# Nanobody interactions with a bacterial acetyltransferase

The starting design was a nanobody (VHH) whose placement on its target, a bacterial acetyltransferase or possibly one domain of it, could not be modelled with confidence. All structures and binding outcomes described here came from computation, with no experimental measurement.

Target sequence: MSEPTEMTTHDPVTVEDLALVIEELEQYRERLLNETVTTAQRAKLSKSKAMSNLEPILAQIDNQLQILRDQQANLSSTH

Starting nanobody: QVQLQESGGGLVQAGDSLRLSCTTSGSTKFLQAYGWFRQAPGEEREFGASISSDGITDYADSVKGRFTISRDNAKNTVYLQMNSLKAEDTAVYYCAASYLNFDGNAEHYQYWGQGTQVTVSS

In silico complex, binder last:
């Protein structure tokens, strides 16, 4: 708890920083799903084609979320 | 949340140079990729250039050799240096940012600026 304030752009990662990024990425994931379905419906496009375009980005988002959540759990468990 | 603000757009002549800036603020520590995209009237938004947090750059073929993307980490600013501008470069230019490290797919970017108009008269 006694680390000095750093003057660089490489400040240590905090639990609060992680919580913010996780929440933002979760909201982005939900928004992307909703917008993809809505856009496919408005354009009368195949839902399965729209979802196949989306699957790679959802996989990347879920992978990043897993990394961040693991990091968050590690920081929370060390006290 | 990340906020992006573009600046530097305007009216120029073919052959001119122009430098766009994009200031990033908010939860910027975890950003992995930054990009410039553009959209001409009646067209889909088109990839222009990207730079990763590691400094790896990528460019659309239509701008390669003429445009240079760079980032100043101390200023949280991404630049697009546009040289040898052509009439077909006329578009609204958007800065984008992502917590994900992807190539040039617009769908991989979570945050977008409002855009800055670049008009190249011939």
């Amino acid at each position: 708890m006694s680390e000095p304030t750093e003057m660089t752009t490489h400040d240590p990662v905090t639990v609060e920083d992680l919580a913010l990024v996780i929440e933002e990425l979760e909201q982005y994931r939900e928004r992307l799903l909703n917008e993809t379905v809505t856009t496919a419906q408005r354009a009368k496009l195949s839902k399965s084609k729209a979802m196949s375009n989306l699957e790679p980005i959802l996989a990347q988002i879920d992978n990043q979320l897993q990394i961040l959540r693991d990091q968050q759990a590690n920081l929370s468990s060390t006290h | 949340q990340v906020q992006l603000q573009e600046s530097g757009g305007g009216l120029v002549q073919a052959g001119d140079s122009l430098r766009l800036s994009c200031t990033t603020s908010g939860s910027t520590k975890f950003l992995q990729a930054y990009g410039w995209f553009r959209q001409a009237p009646g067209e889909e938004r088109e990839f222009g250039a990207s730079i990763s947090s590691d400094g790896i750059t990528d460019y659309a073929d239509s701008v390669k050799g003429r445009f240079t993307i760079s980032r100043d980490n101390a200023k949280n600013t991404v630049y697009l240096q546009m040289n040898s501008l052509k009439a077909e470069d006329t578009a609204v230019y958007y800065c984008a940012a992502s917590y994900l490290n992807f190539d040039g797919n617009a769908e991989h970017y979570q945050y977008w600026g409002q855009g800055t108009q670049v008009t190249v008269s011939s």

Residues are numbered sequentially along each chain, not by an antibody scheme. Every change was made in the nanobody, and each mutant was built on and compared with the current lead, initially the starting design.

## The CDR3 and CDR1 loops

Leu100His + Tyr111Glu, both in CDR3, was predicted to destabilize the complex. The changes made a hydrophobic side chain polar and an aromatic one acidic. With no reliable pose before or after, contacts could not explain the decline.

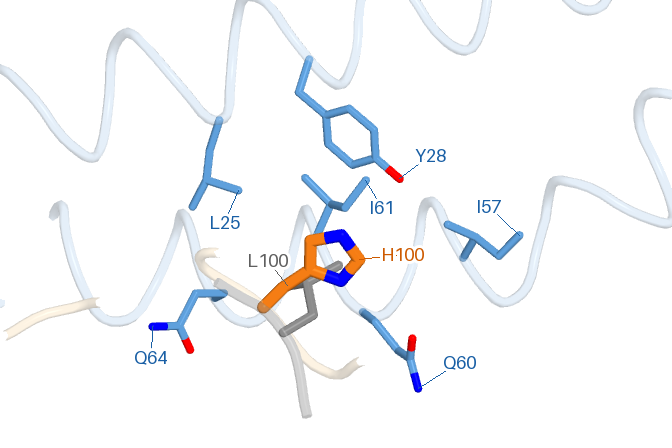
Leu100His is shown with target Leu25, Tyr28, Ile57, Gln60, Ile61 and Gln64, with the old side chain in gray, the new one in orange and target residues in blue. Here and below, any dashes link polar atoms that lie close in one sampled model; the text goes by what most predictions agree on, which may be fewer bonds.

Phe30Pro + Tyr99Phe + Tyr109Trp had a negative predicted effect. It put a backbone-constraining proline in CDR1 and altered two CDR3 aromatics. The placement remained uncertain, and no single change could be blamed.

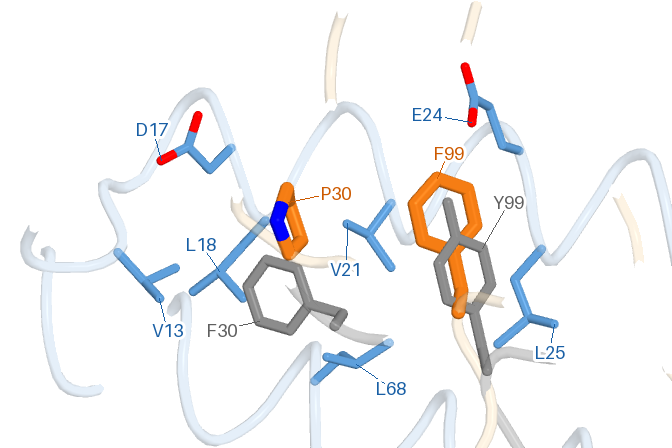
Phe30Pro and Tyr99Phe are shown with target Val13, Asp17, Leu18, Val21, Glu24, Leu25 and Leu68.

For Phe102Asn + Gln110Glu, predicted affinity was essentially unchanged. Removing an aromatic ring from CDR3 and adding a negative charge did not settle the nanobody on the target.

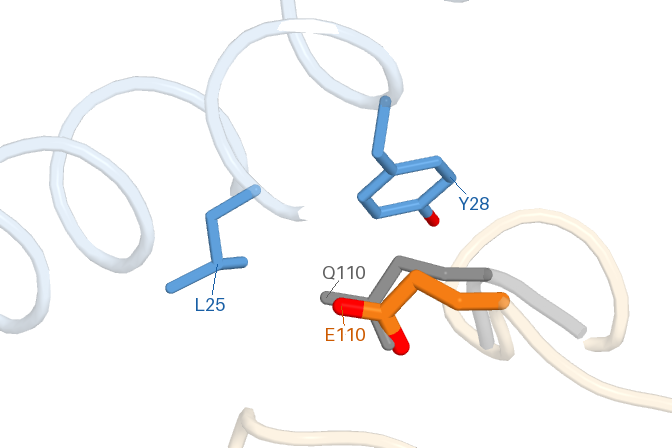
Gln110Glu is shown with target Leu25 and Tyr28.

Tyr109Glu was predicted to bind about as well as the current lead. This CDR3 ring gave way to a carboxylate, but the model still offered no dependable contacts to interpret.

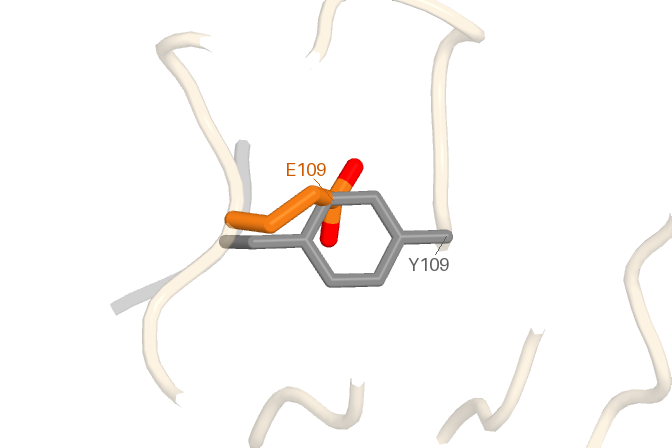
Tyr109Glu is shown, with no target residue near enough to draw.

The predicted effect of Tyr109Phe + Tyr111His was neutral. Both CDR3 positions kept a ring while losing a hydroxyl, and the binding mode stayed unresolved.

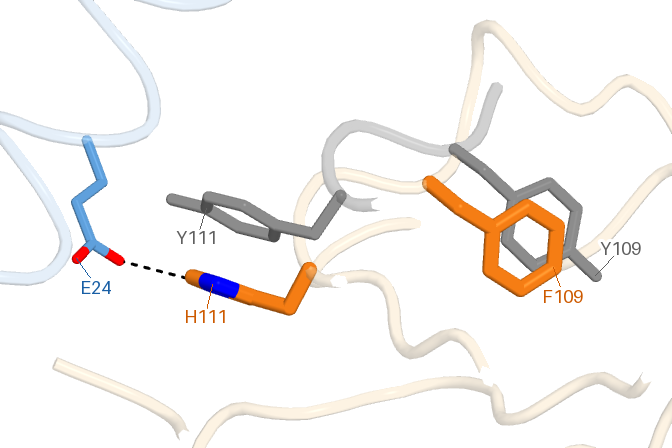
Tyr111His and Tyr109Phe are shown with target Glu24.

Lys29Tyr + Phe102Ala + Tyr109Phe made little difference to predicted affinity. CDR1 lost a positive charge and CDR3 lost bulk, again without a trustworthy pose. The starting design remained the current lead.

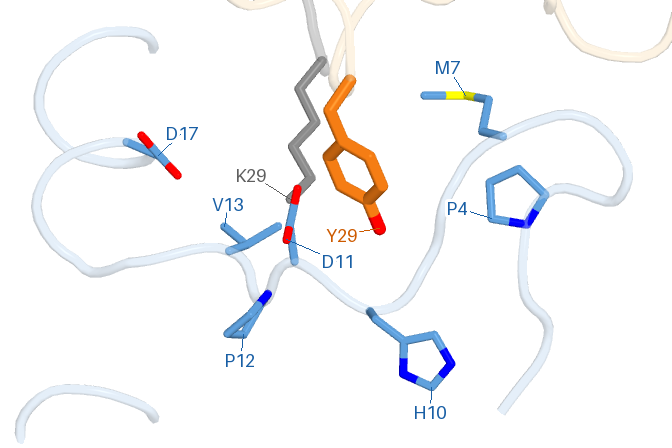
Lys29Tyr is shown with target Pro4, Met7, His10, Asp11, Pro12, Val13 and Asp17.

## The middle of CDR3

Asn101Glu + Glu107Leu was predicted to stabilize the complex greatly, and a defined pose emerged. Nanobody Leu107 lay against target Leu32 and Ile57 and made a backbone hydrogen bond to target Tyr28, whereas Glu101 only grazed target Gln60. A leucine plausibly suited this hydrophobic patch better than a glutamate, whose charge is costly to bury, although the two changes were not tested separately. Both were carried forward in the new lead.

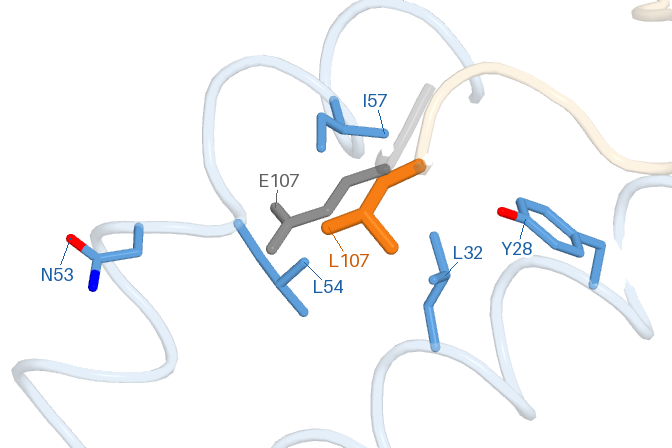
Glu107Leu is shown with target Tyr28, Leu32, Asn53, Leu54 and Ile57.

With Phe102Pro, predicted affinity was higher. Neither side chain made a persistent contact with the target, so contacts did not account for the gain. Proline may have restricted CDR3 to a favorable shape. This mutant became the current lead.

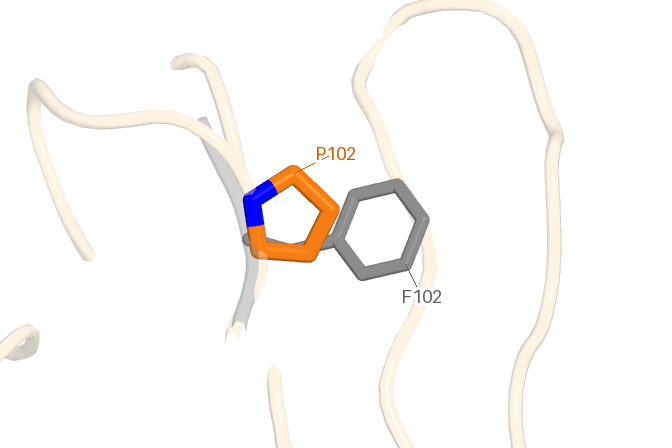
Phe102Pro is shown, with no target residue near enough to draw.

## Residues facing the target helices

Asp54Trp + Tyr99Phe + Leu107Ala was predicted to bind much worse. Phe99 retained the tyrosine's packing on target Val21 and Leu25 but lacked the hydroxyl to hydrogen-bond with target Glu24. Ala107 kept the backbone bond to target Tyr28 but no longer reached target Leu32 or Ile57. Position 54, in CDR2, had no lasting contact in either form. The CDR3 losses were the likely cause, though their shares could not be separated.

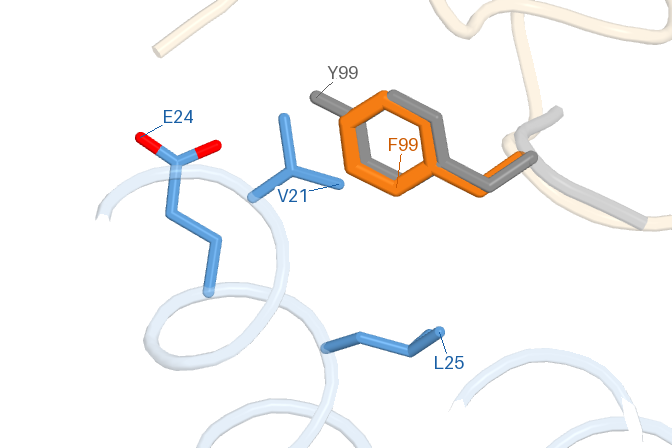
Tyr99Phe is shown with target Val21, Glu24 and Leu25.

Phe30Tyr + Asp54Val + Leu107His lowered predicted affinity. Nanobody Phe30 had rested on target Val13, Asp17, Leu18, Val21 and Leu68; tyrosine kept all of these except Val13. The neighboring Lys29 lost its salt bridge to target Asp17 and its hydrogen bond to the backbone of target Pro12. His107 held on to target Tyr28 and Leu32 but gave up Ile57, and Val54 made no consistent contact. More polar side chains may have fitted these two largely hydrophobic sites less well.

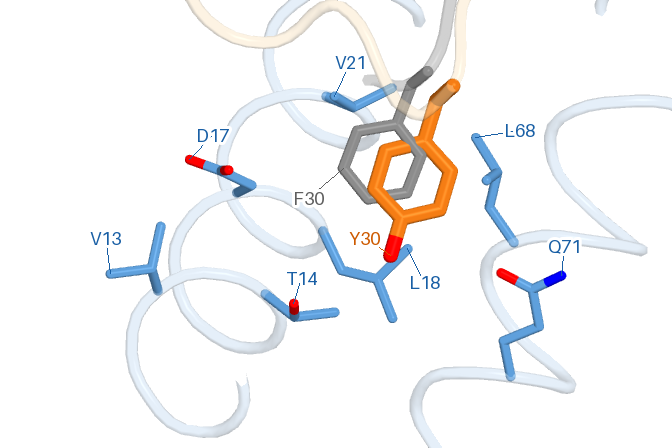
Phe30Tyr is shown with target Val13, Thr14, Asp17, Leu18, Val21, Leu68 and Gln71.

The predicted effect of Tyr99Ile + Asn105Ile was strongly negative. Ile99 still packed against target Val21 and Leu25 but could not bond to Glu24, and position 105 lost its marginal contact with target Ile57. Elsewhere, nanobody Leu107 left Ile57 and Gln110 left Leu25, while Leu100 gained packing on Ile57 and Tyr111 on Glu24. This suggested that the new β-branched residues had shifted CDR3 unfavorably. The current lead stayed in place.

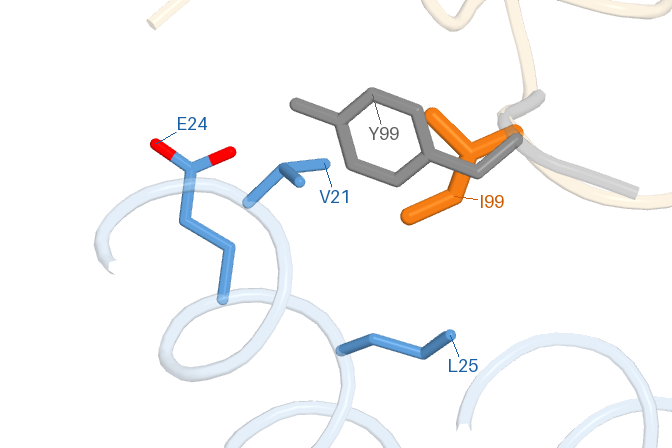
Tyr99Ile is shown with target Val21, Glu24 and Leu25.

Phe30Leu + Gly104Val + His108Leu was predicted to bind better. Leu30 preserved the contacts with target Val13, Asp17, Leu18 and Val21, losing only Leu68. Leu108 kept the packing on target Ile57 and replaced the histidine's hydrogen bond to target Gln60 with packing. Val104, like the glycine, had no stable contact. Nanobody Tyr99 gained a backbone hydrogen bond to target Gln64, and Leu100 lost contact with Gln60. The loops may have seated better, but no individual change could be credited. All three were retained in the new lead.

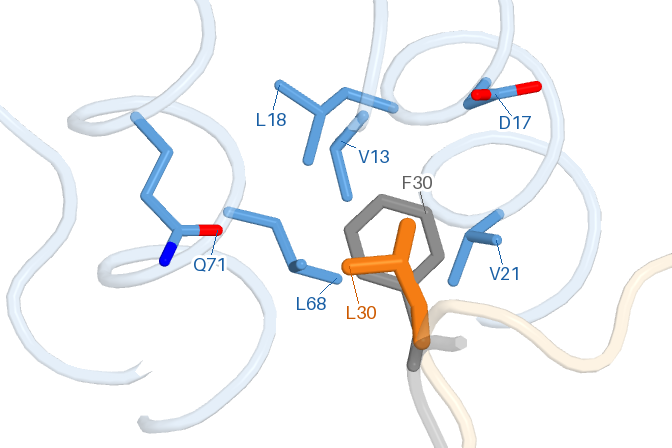
Phe30Leu is shown with target Val13, Asp17, Leu18, Val21, Leu68 and Gln71.

## Acidic target residues and their surroundings

Lys29Trp + Leu100Val + Tyr111Lys left predicted affinity about the same. Lys29 had packed on target Asp11, Val13 and Asp17, with polar bonds to Pro12 and Asp17, whereas the tryptophan touched only target His10. Val100 added target Leu25 and Gln60 to its partners Ile61 and Gln64, and Lys111 turned a hydrogen bond with target Glu24 into a salt bridge. Nanobody Tyr99 and Asn105 gained packing, while Gln1 lost its backbone bond to Glu24. Gains in CDR3 may have offset losses in CDR1.

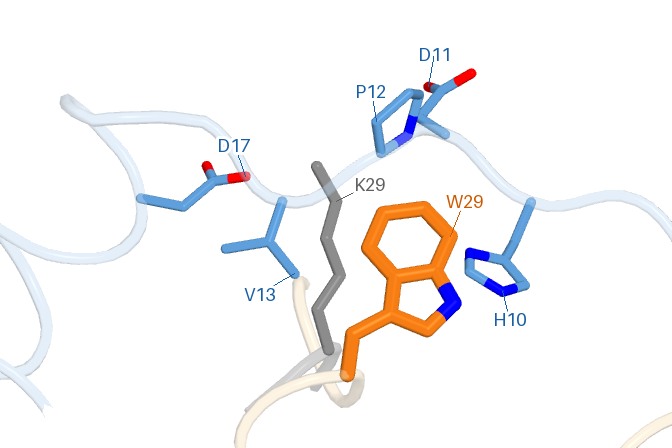
Lys29Trp is shown with target His10, Asp11, Pro12, Val13 and Asp17.

Tyr109Trp + Tyr111Glu was predicted neither to stabilize nor to destabilize the complex appreciably. Either ring at position 109 only brushed target Tyr28. Glu111 replaced the hydrogen bond to target Glu24 with a close approach of like charges, nanobody Gln1 lost its bond to Glu24, and Leu100 regained target Gln60. The contacts did not clearly explain the absence of a penalty, though solvent may have screened the charges.

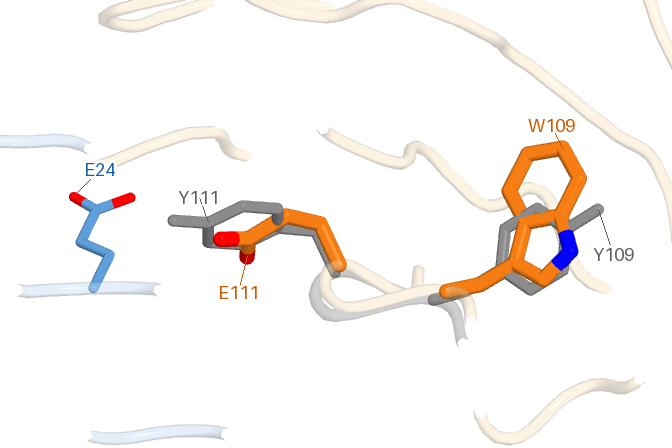
Tyr111Glu and Tyr109Trp are shown with target Glu24.

Predicted affinity was lower for Tyr99Glu + Ala106Ile. Glu99 kept contact with target Val21 but lost the packing on Leu25 and the hydrogen bonds to Glu24 and Gln64, and it set a negative charge beside Glu24. Position 106 had no persistent contact before or after. Nanobody Gln32 gained a hydrogen bond to target Gln64 and Leu100 reached target Leu25, evidently without compensating. A carboxylate probably suited this hydrophobic site with an acidic edge poorly.

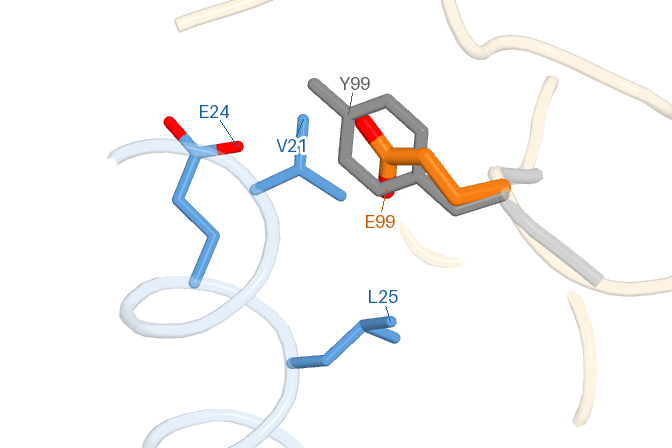
Tyr99Glu is shown with target Val21, Glu24 and Leu25.

## CDR1 and the Ile57 patch

Ala33Gly had no appreciable predicted effect. This CDR1 position did not engage the target consistently with or without its methyl group. Nanobody Leu30 gained packing on target Leu68 and Asn105 on Ile57, while Tyr99 lost its hydrogen bond to Glu24. That bond alone was therefore unlikely to explain the declines seen when Tyr99 was replaced.

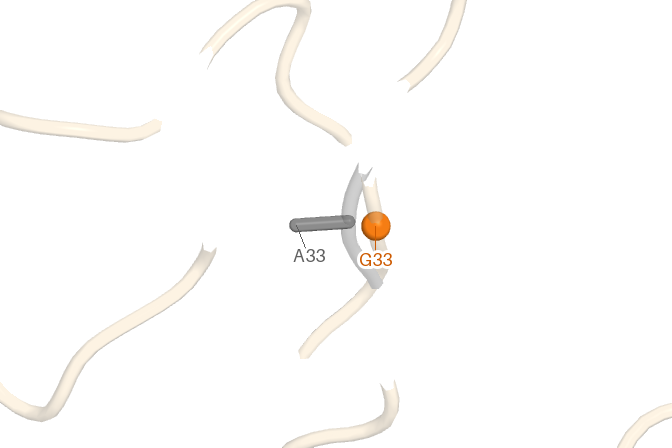
Ala33Gly is shown, with no target residue near enough to draw.

Leu108Gly + Tyr111Gln was predicted to bind much like the current lead. Glycine gave up the leucine's packing on target Ile57 and Gln60, keeping only a slight contact with Ile57, while Gln111 preserved the hydrogen bond to target Glu24. Nanobody Leu107 also lost Ile57, and Gln1 lost Glu24. New packing by Leu30 on target Leu68, Tyr99 on Glu24 and Leu100 on Gln60 may have made up the difference. The changes were not kept.

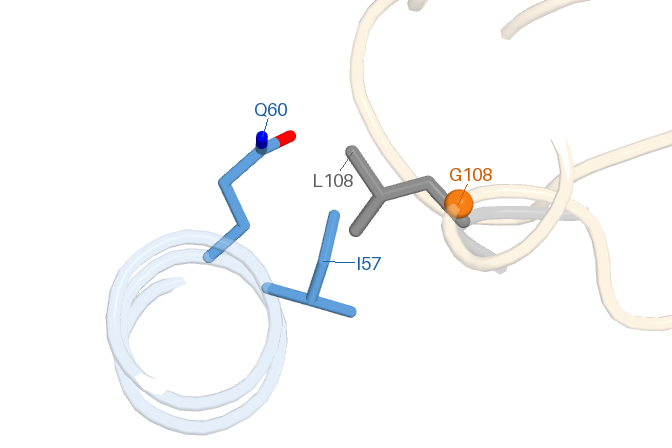
Leu108Gly is shown with target Ile57 and Gln60.

## The complete interface

The best design carried Phe30Leu + Asn101Glu + Phe102Pro + Gly104Val + Glu107Leu + His108Leu. It was predicted to bind far better than the starting nanobody, and its interface was modelled with confidence.

Best design: QVQLQESGGGLVQAGDSLRLSCTTSGSTKLLQAYGWFRQAPGEEREFGASISSDGITDYADSVKGRFTISRDNAKNTVYLQMNSLKAEDTAVYYCAASYLEPDVNALLYQYWGQGTQVTVSS

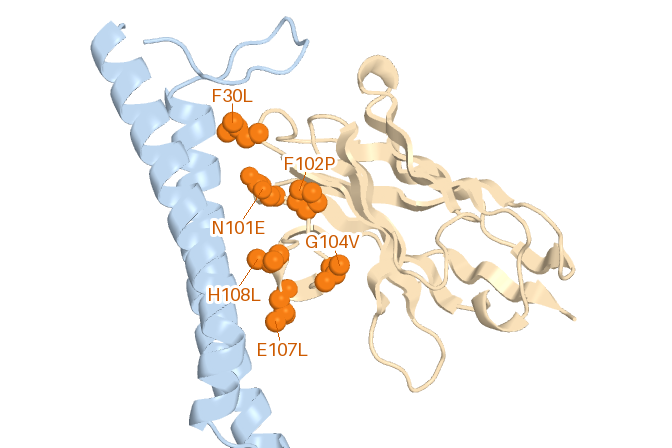
The whole complex is shown with the target in pale blue, the nanobody in pale orange and the side chains that differ from the start as orange spheres.

The predictions favored a binder that covered the target's hydrophobic helical face and offered polar partners to its acidic residues. In CDR3, they favored leucine at position 107, beside target Ile57 and bonded through its backbone to Tyr28, and tyrosine at 99, lying on target Val21 and Leu25 and bonded to Glu24 and Gln64. Nanobody Leu100 covered target Ile61 and Gln64, Leu108 covered Ile57 and Gln60, and Gln110 covered Leu25 and Tyr28. Proline was favored at 102 despite making no steady contact.

In CDR1, a nonpolar leucine or phenylalanine at position 30 suited the patch formed by target Val13, Leu18 and Val21, and Lys29 complemented target Asp17. Framework Gln1 and CDR2 Ser53 added contacts with target Glu24 and Met7, respectively. Positions 29, 33, 100, 108, 109 and 111 of the nanobody tolerated at least some substitutions, mostly in combination.

The predictions argued against replacing Tyr99, particularly with an acid beside target Glu24, against a small, polar or charged side chain at 107, and against proline or tyrosine at 30. These cautions came from mutants with several changes, so the contribution of each position remained an inference.